# Substitutions in a nanobody designed against a NifU N-terminal domain protein

The starting design was a 120-residue nanobody modelled against a NIF system FeS cluster assembly NifU N-terminal domain-containing protein from Pseudomonadota. All structures and binding effects were predictions, obtained by evaluating modelled interfaces rather than by experiment. Residues are numbered sequentially along each chain, not by an antibody scheme.

Target sequence: MDYESEVKQRFLSPNRVKSFEEGIAGVVSGESSDRTLNVWVRFQVQVINGLIRTIRFNVYGCPYTVAAVDWAAEWLEGRETGALLDLGMIDRRKELGVPVDRLGKLLLIEDAAAACQKKLERLTTQDGN

Starting nanobody: QVQLQESGGGLVQAGGSLRLSCAASGSIADAVQVGWYRQAPGKQRELVAAISGDGDIVYANSVKGRFTISRDNAANTVYLQMNSLKPEDTAVYYCNVFFLDEGGRPHPYWGQGTQVTVSS

The two are predicted to dock like this:
């Protein structure tokens, strides 16, 4: 798929991913935002047996940010929870076609995923696992 | 809070042109995104065109080359120039503006819509 075509396709379908119902076990939410960069990103991750079973997101930002978040969600689904800290969005800039002047937005995506992992670790510690 | 009012819709023959305006009651300069959506009877609302806060412009494939989105921040207005109109462009057109608040949360605002009807 042509990258420009992929960016348009992902951008044209914002908010198609539903939020999880409140209180579902194994679901955590992580978000990041920056008013100067014009980005807000939220991941919601359902974890079963240490694996990311389902990931949902909400994002507002430029088309490149939306496409990058969608890519990240697709990449994370099915992986072990450690992958939330291993997105490496900056290293993937060229594959994603994100302009150099938009790199700060990729870091916010990493931050939202990391927030999910921190909440997962907190739940595990509180449960005595 | 920002209120949005669309105008410029109406009935037009195929091949004709219309210019939609969306007047905002407050500043849109810091909007994360401004855009136009449309909804035809029995269909889901779809994006027509948007301008991001960074100035990137995107069009739906069905309108590319025929429609032009623009904004005037001094006038707090978003425009949609629609040329070479087709009957399939018939829909209610909605203006949309997204902001981030102090806490970085998104706030979408919508207009009430303006009807565009294109006769064959």
């Amino acid at each position: 798929m042509d990258y420009e075509s992929e960016v348009k396709q992902r951008f044209l379908s914002p908010n198609r991913v539903k939020s999880f119902e409140e209180g579902i076990a194994g679901v955590v939410s992580g978000e990041s935002s920056d008013r100067t960069l014009n980005v807000w990103v939220r991941f919601q991750v359902q974890v079963i047996n240490g694996l990311i079973r389902t990931i949902r997101f909400n994002v507002y930002g430029c088309p490149y940010t939306v496409a990058a978040v969608d890519w990240a969600a697709e990449w994370l689904e099915g992986r072990e929870t450690g992958a939330l800290l291993d997105l490496g969005m900056i290293d993937r800039r060229k594959e994603l076609g994100v302009p150099v002047d938009r790199l700060g937005k990729l870091l916010l995506i990493e931050d939202a995923a990391a927030a999910c992992q921190k909440k997962l670790e907190r739940l595990t510690t509180q449960d005595g696992n | 809070q920002v209120q949005l009012q669309e105008s410029g819709g109406g009935l037009v023959q195929a091949g004709g042109s219309l210019r939609l305006s969306c007047a905002a009651s407050g500043s849109i300069a810091d909007a994360v995104q401004v855009g136009w959506y449309r909804q035809a009877p029995g269909k889901q609302r779809e994006l027509v065109a948007a301008i991001s806060g960074d100035g990137d412009i995107v069009y739906a494939n069905s309108v590319k080359g025929r429609f032009t989105i623009s904004r005037d921040n001094a006038a707090n207005t978003v425009y949609l120039q629609m040329n070479s109109l087709k009957p399939e462009d018939t829909a209610v057109y909605y203006c949309n503006v997204f902001f981030l608040d102090e806490g970085g949360r998104p706030h979408p605002y919508w207009g009430q819509g303006t009807q565009v009807t294109v006769s064959s």

CDR3 lay against the target's strand residues W40 and Y60 and loop residue R35, while CDR1 met target N38 and Y60. CDR2 covered target F11, C62 and P63 and formed salt bridges with target R102 and K105. In the framework, L47 rested on target F11 and L12, and K64 sat near the like-charged target K8. Each trial modified the best design so far, called the parent.

## Trial 1: V to S at position 32, Y to F at position 59

V32 in CDR1 packed against target N38 and Y60, while Y59 in CDR2 grazed target L12. Predicted binding was weaker, and the variant could not be placed reliably. Small, polar serine may have offered less packing surface than valine, but the substitutions were not tested separately.

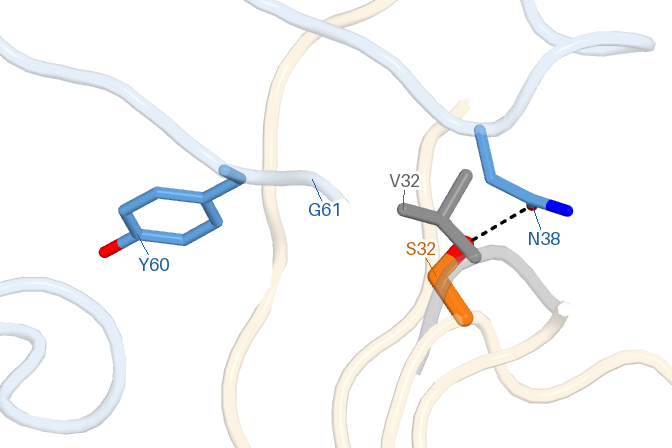
V to S at position 32 near target N38, Y60 and G61, with the old side chain gray, the new one orange and target residues blue. Only one of the repeated predictions is pictured each time, with dashes for its possible hydrogen bonds; a bond that most other predictions lack is treated as absent in the text.

## Trial 2: L to Q at position 100, E to Y at position 102

In CDR3, L100 lay against target R35 and W40 and hydrogen-bonded to R35 through its backbone; E102 only brushed R35. The variant ranked lower, with an uncertain binding mode. Losing either a hydrophobic contact or a negative charge near the arginine could have been responsible.

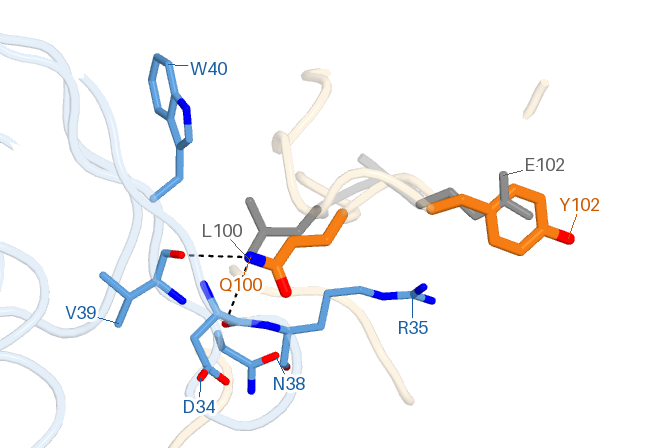
L to Q at position 100 and E to Y at position 102, near target R35 and W40.

## Trial 3: G to Y at position 53

G53 in CDR2 had marginal contact with target N38. Tyrosine was predicted to impair binding, and no dependable pose emerged. This parent may have accommodated the ring poorly, though no contacts were available to show why.

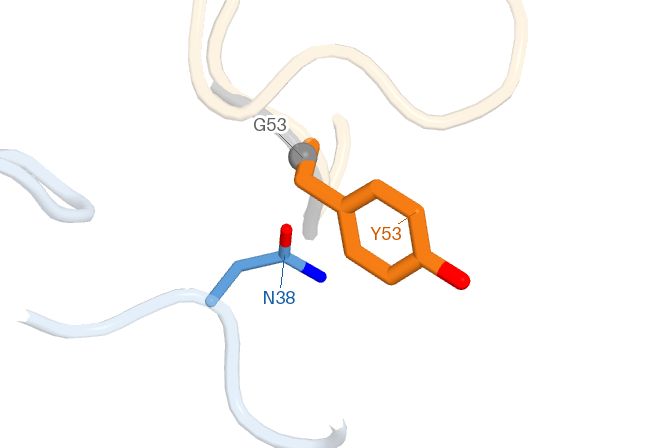
G to Y at position 53 beside target N38.

## Trial 4: D to Y at position 54, Y to F at position 59

D54 in CDR2 formed salt bridges with target R102 and K105, whereas Y59 lay at the edge of target L12. Predicted affinity decreased, and the placement was uncertain. Tyrosine cannot form those salt bridges, a possible cost that could not be separated from the change at 59.

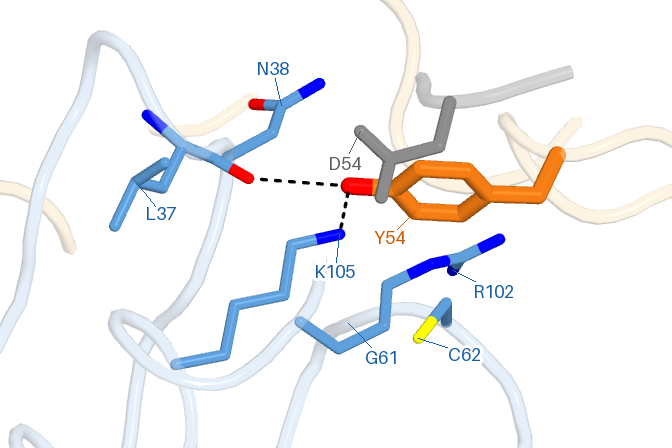
D to Y at position 54 near target C62, R102 and K105.

## Trial 5: Q to R at position 33, V to R at position 58

Q33 in CDR1 skimmed target F11 and G61, and V58 in CDR2 packed against target F11 and P63. The pair ranked below the parent and gave no trustworthy pose. Long, charged side chains probably suited this nonpolar patch poorly, although either could have dominated.

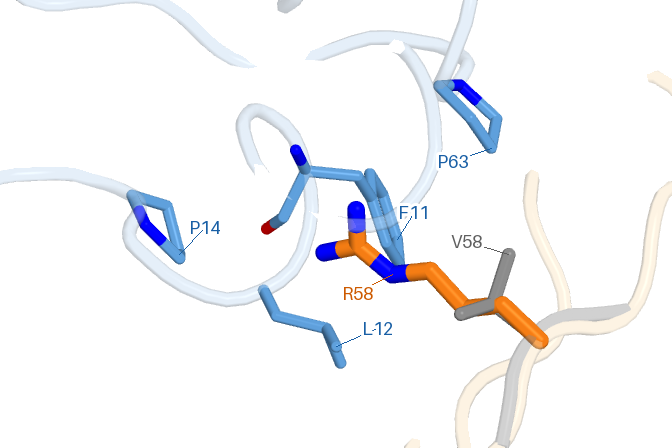
V to R at position 58, laid onto the parent's pose, near target F11, L12 and P63.

## Trial 6: F to Y at position 98

F98 in CDR3 rested on target Y60. With tyrosine, predicted binding was weaker and the complex was not modelled with confidence. Only a hydroxyl had been added, suggesting that the site lacked room or a partner for it.

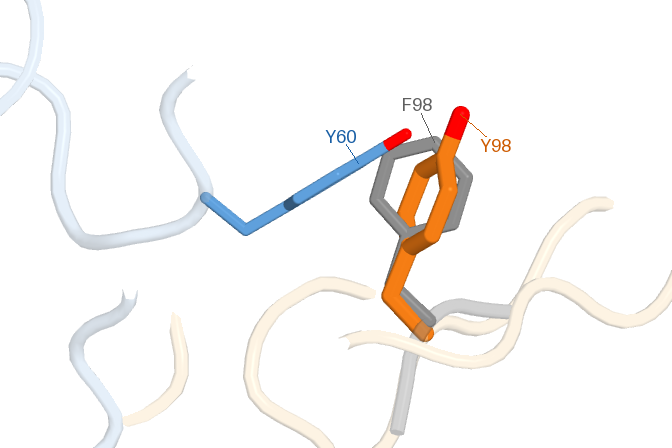
F to Y at position 98 beside target Y60.

## Trial 7: D to S at position 54, F to L at position 98

D54 paired with target R102 and K105, and F98 contacted target Y60. These substitutions were predicted to impair binding and left the pose in doubt. Removing the charge, the aromatic ring or both may have been the cause. The starting design remained the parent.

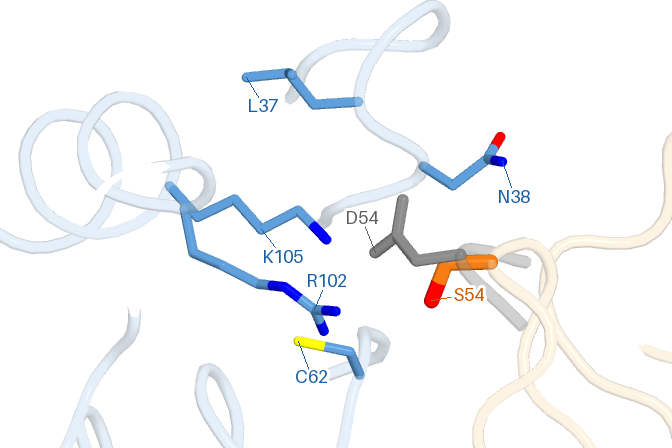
D to S at position 54 near target R102 and K105.

## Trial 8: G to N at position 104

G104 in CDR3 made only glancing contact with target S33 and W40. Predicted affinity increased greatly, and this variant became the parent.

N104 packed against target S33 and D34, hydrogen-bonded to S33 through its own backbone, and made a hydrogen bond to the backbone of target R35. Binder Q33, F98 and L100 also gained packing on target Y60, W40 and S33, respectively. The short amide probably anchored CDR3 to this polar segment and helped seat its neighbours.

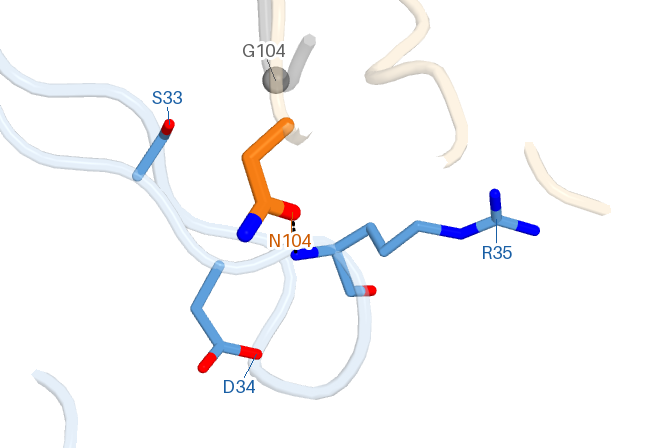
G to N at position 104 with target S33, D34 and R35.

## Trial 9: S to L at position 52, P to E at position 108

S52 in CDR2 lay against target C62, and P108 in CDR3 scarcely reached target Y60. The variant ranked higher, and both substitutions were carried forward.

L52 covered target C62 and P63, while E108 packed against target Y60 and hydrogen-bonded to it. Binder D56 and N96 gained hydrogen bonds to target Y3 and Y60, respectively. Binder A50 lost contact with target F11, and D54 lost its salt bridges, which were thus dispensable here. Added nonpolar coverage and a carboxylate suited to a tyrosine hydroxyl may both have contributed.

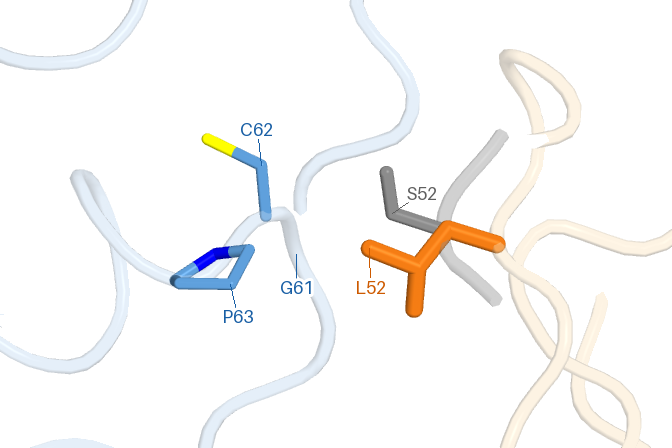
S to L at position 52 with target G61, C62 and P63.

## Trial 10: N to H at position 96

N96 in CDR3 hydrogen-bonded to target Y60. Predicted binding was essentially unchanged, so the parent was kept. Histidine preserved the bond and added packing on Y60, suggesting that either polar side chain could serve.

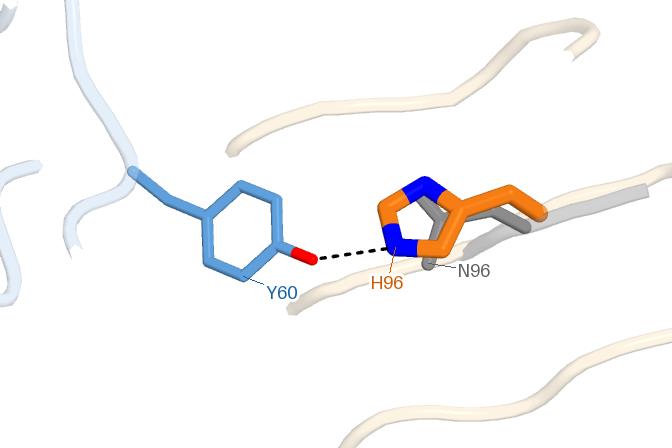
N to H at position 96 beside target Y60.

## Trial 11: G to Y at position 53, V to M at position 58

G53 remained at the fringe of target N38, and V58 packed against target F11. Predicted binding was stronger, and the double variant became the parent.

Y53 lay against target N38 and C62 and hydrogen-bonded to target K105. M58 spanned target Y3, F11 and P63, a hydrophobic patch plausibly suited to its long, flexible side chain. Binder L52 and L100 lost packing on target C62 and W40, respectively, and binder N61 lost a hydrogen bond to target K8. Tyrosine alone had ranked lower in trial 3, so either it depended on the newer surroundings or methionine supplied the gain.

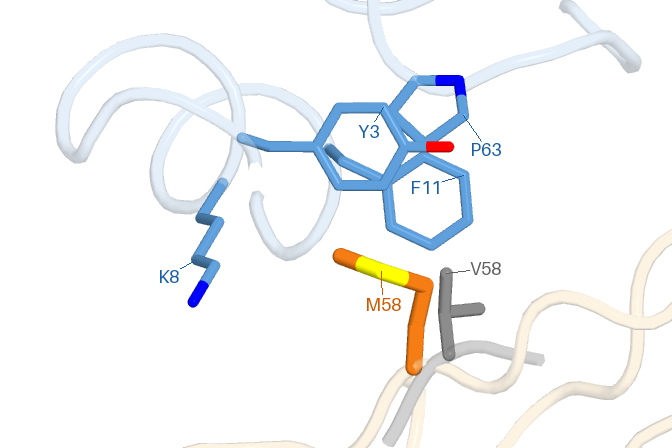
V to M at position 58 with target Y3, F11 and P63.

## Trial 12: D to Y at position 101

In this parent, D101 in CDR3 only grazed target R35. Predicted affinity decreased sharply, and no reliable pose was found. So light a contact did not explain the loss; aspartate may have supported the loop's shape or complemented the nearby positive charge.

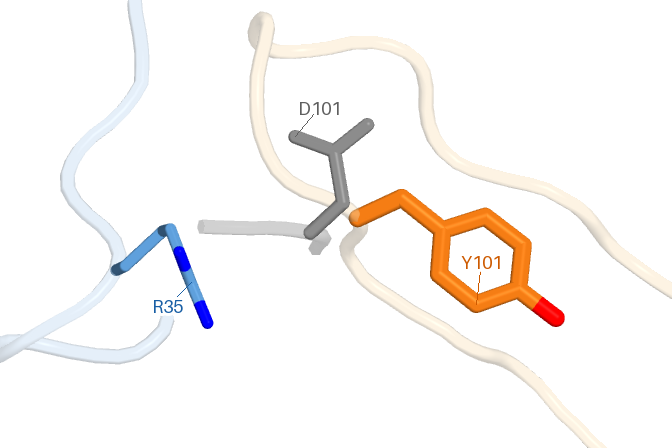
D to Y at position 101 beside target R35.

## Trial 13: Y to R at position 53, N to P at position 104

Y53 contacted target N38, C62 and K105, while N104 engaged target S33, D34 and R35. The variant ranked far lower and could not be positioned with confidence. Arginine may have been repelled by K105, and proline lacks both asparagine's amide side chain and a backbone NH. Either could have disrupted the interface.

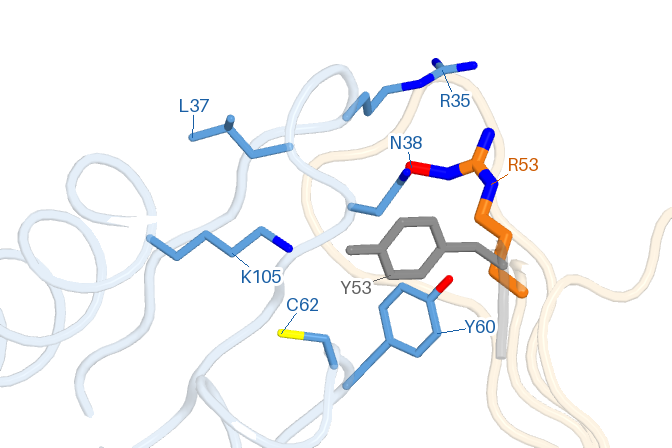
Y to R at position 53 near target N38, C62 and K105.

## Trial 14: D to N at position 30

D30 in CDR1 brushed target R35. Predicted affinity stayed about level, and the substitution was not adopted. N30 made no persistent target contact, while binder D56 gained a hydrogen bond to the backbone of target M1. The charge at 30 appeared to matter little.

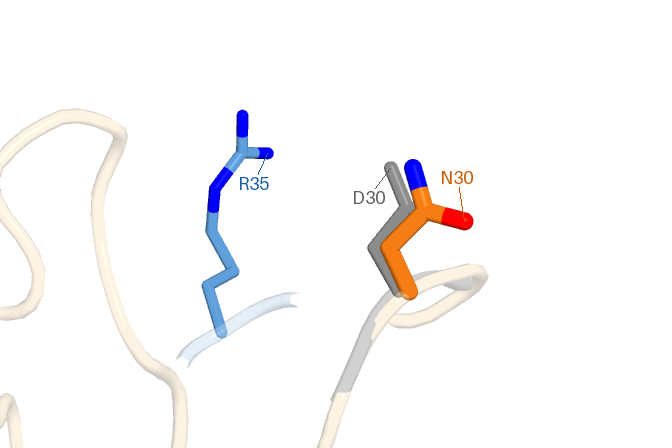
D to N at position 30 near target R35.

## Trial 15: Y to V at position 59

Y59 had only slight contact with target L12. The variant ranked alongside the parent, which was retained. Valine was similarly peripheral, and binder L100 gained packing on target N38. This parent apparently did not need a ring at 59.

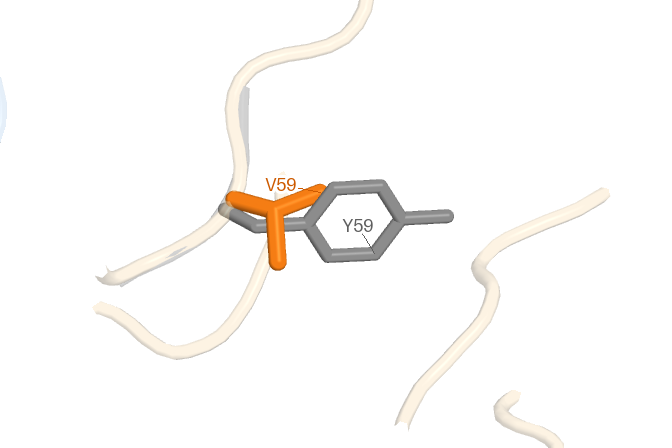
Y to V at position 59, with no target residue close enough to be drawn.

## Trial 16: Y to Q at position 53, F to S at position 98

Y53 packed against target N38 and C62 and hydrogen-bonded to target K105; F98 lay against target W40 and Y60. Predicted binding was much weaker.

The pose shifted. Q53 packed along target Y60, G61 and C62, hydrogen-bonding to Y60 and the C62 backbone, but S98 had no stable contact. Binder L47 gained contact with target L12, and binder Y59 and N61 with target K8. Meanwhile, binder V32 left target N38, and binder Q33 and N96 lost interactions with target Y60. The new contacts probably could not replace the lost aromatic packing.

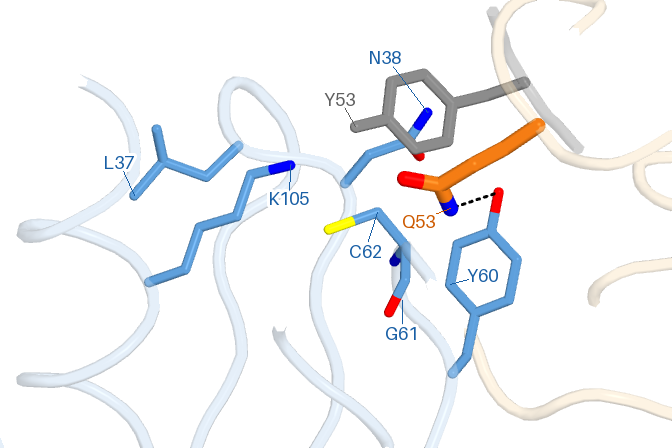
Y to Q at position 53 with target Y60, G61, C62 and K105.

## Trial 17: Y to E at position 53, F to V at position 98

Y53 bridged target N38, C62 and K105, and F98 covered target W40 and Y60. The substitutions were predicted to impair binding severely, and the pose was uncertain. Any attraction between glutamate and K105 apparently failed to offset removing the rings, whose individual importance remained unresolved.

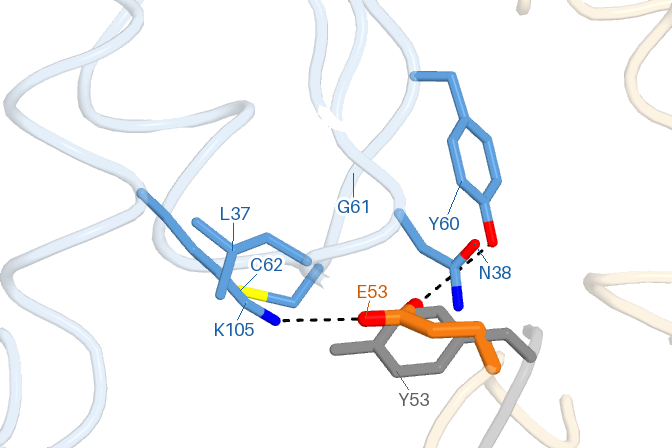
Y to E at position 53 near target N38, C62 and K105.

## The best design and what the target favored

The best design came from trial 11 and carried L52, Y53, M58, N104 and E108. It ranked far above the start, with a confidently predicted interface.

Final nanobody: QVQLQESGGGLVQAGGSLRLSCAASGSIADAVQVGWYRQAPGKQRELVAAILYDGDIMYANSVKGRFTISRDNAANTVYLQMNSLKPEDTAVYYCNVFFLDEGNRPHEYWGQGTQVTVSS

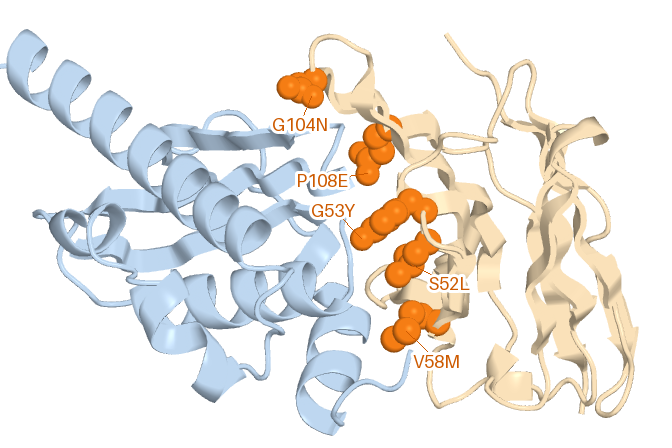
The final complex, with the target pale blue, the binder pale orange and side chains that differ from the start as orange spheres.

The predictions favored a short polar side chain at binder position 104, where asparagine engaged target S33 to R35 and gave the only gain traceable to a single substitution. Around target W40 and Y60, they favored phenylalanine at 98, flanked by V32, Q33 and P106, with hydrogen-bond partners for Y60 at 96 (asparagine or histidine) and 108 (glutamate). In CDR2, they favored hydrophobic L52 and M58 over the patch formed by target Y3, F11 and P63, with Y53 reaching target N38, C62 and K105. Support for 52, 53, 58 and 108 came from paired substitutions, and tyrosine at 53 ranked lower when tried alone on the starting design.

Asparagine at 30 and valine at 59 were tolerated. The predictions argued against tyrosine at 98 or 101 and, on evidence from paired changes only, against smaller side chains at 98, proline at 104, arginine at 33 or 58, polar replacements for V32 or L100, and exchanging Y53 for arginine, glutamine or glutamate.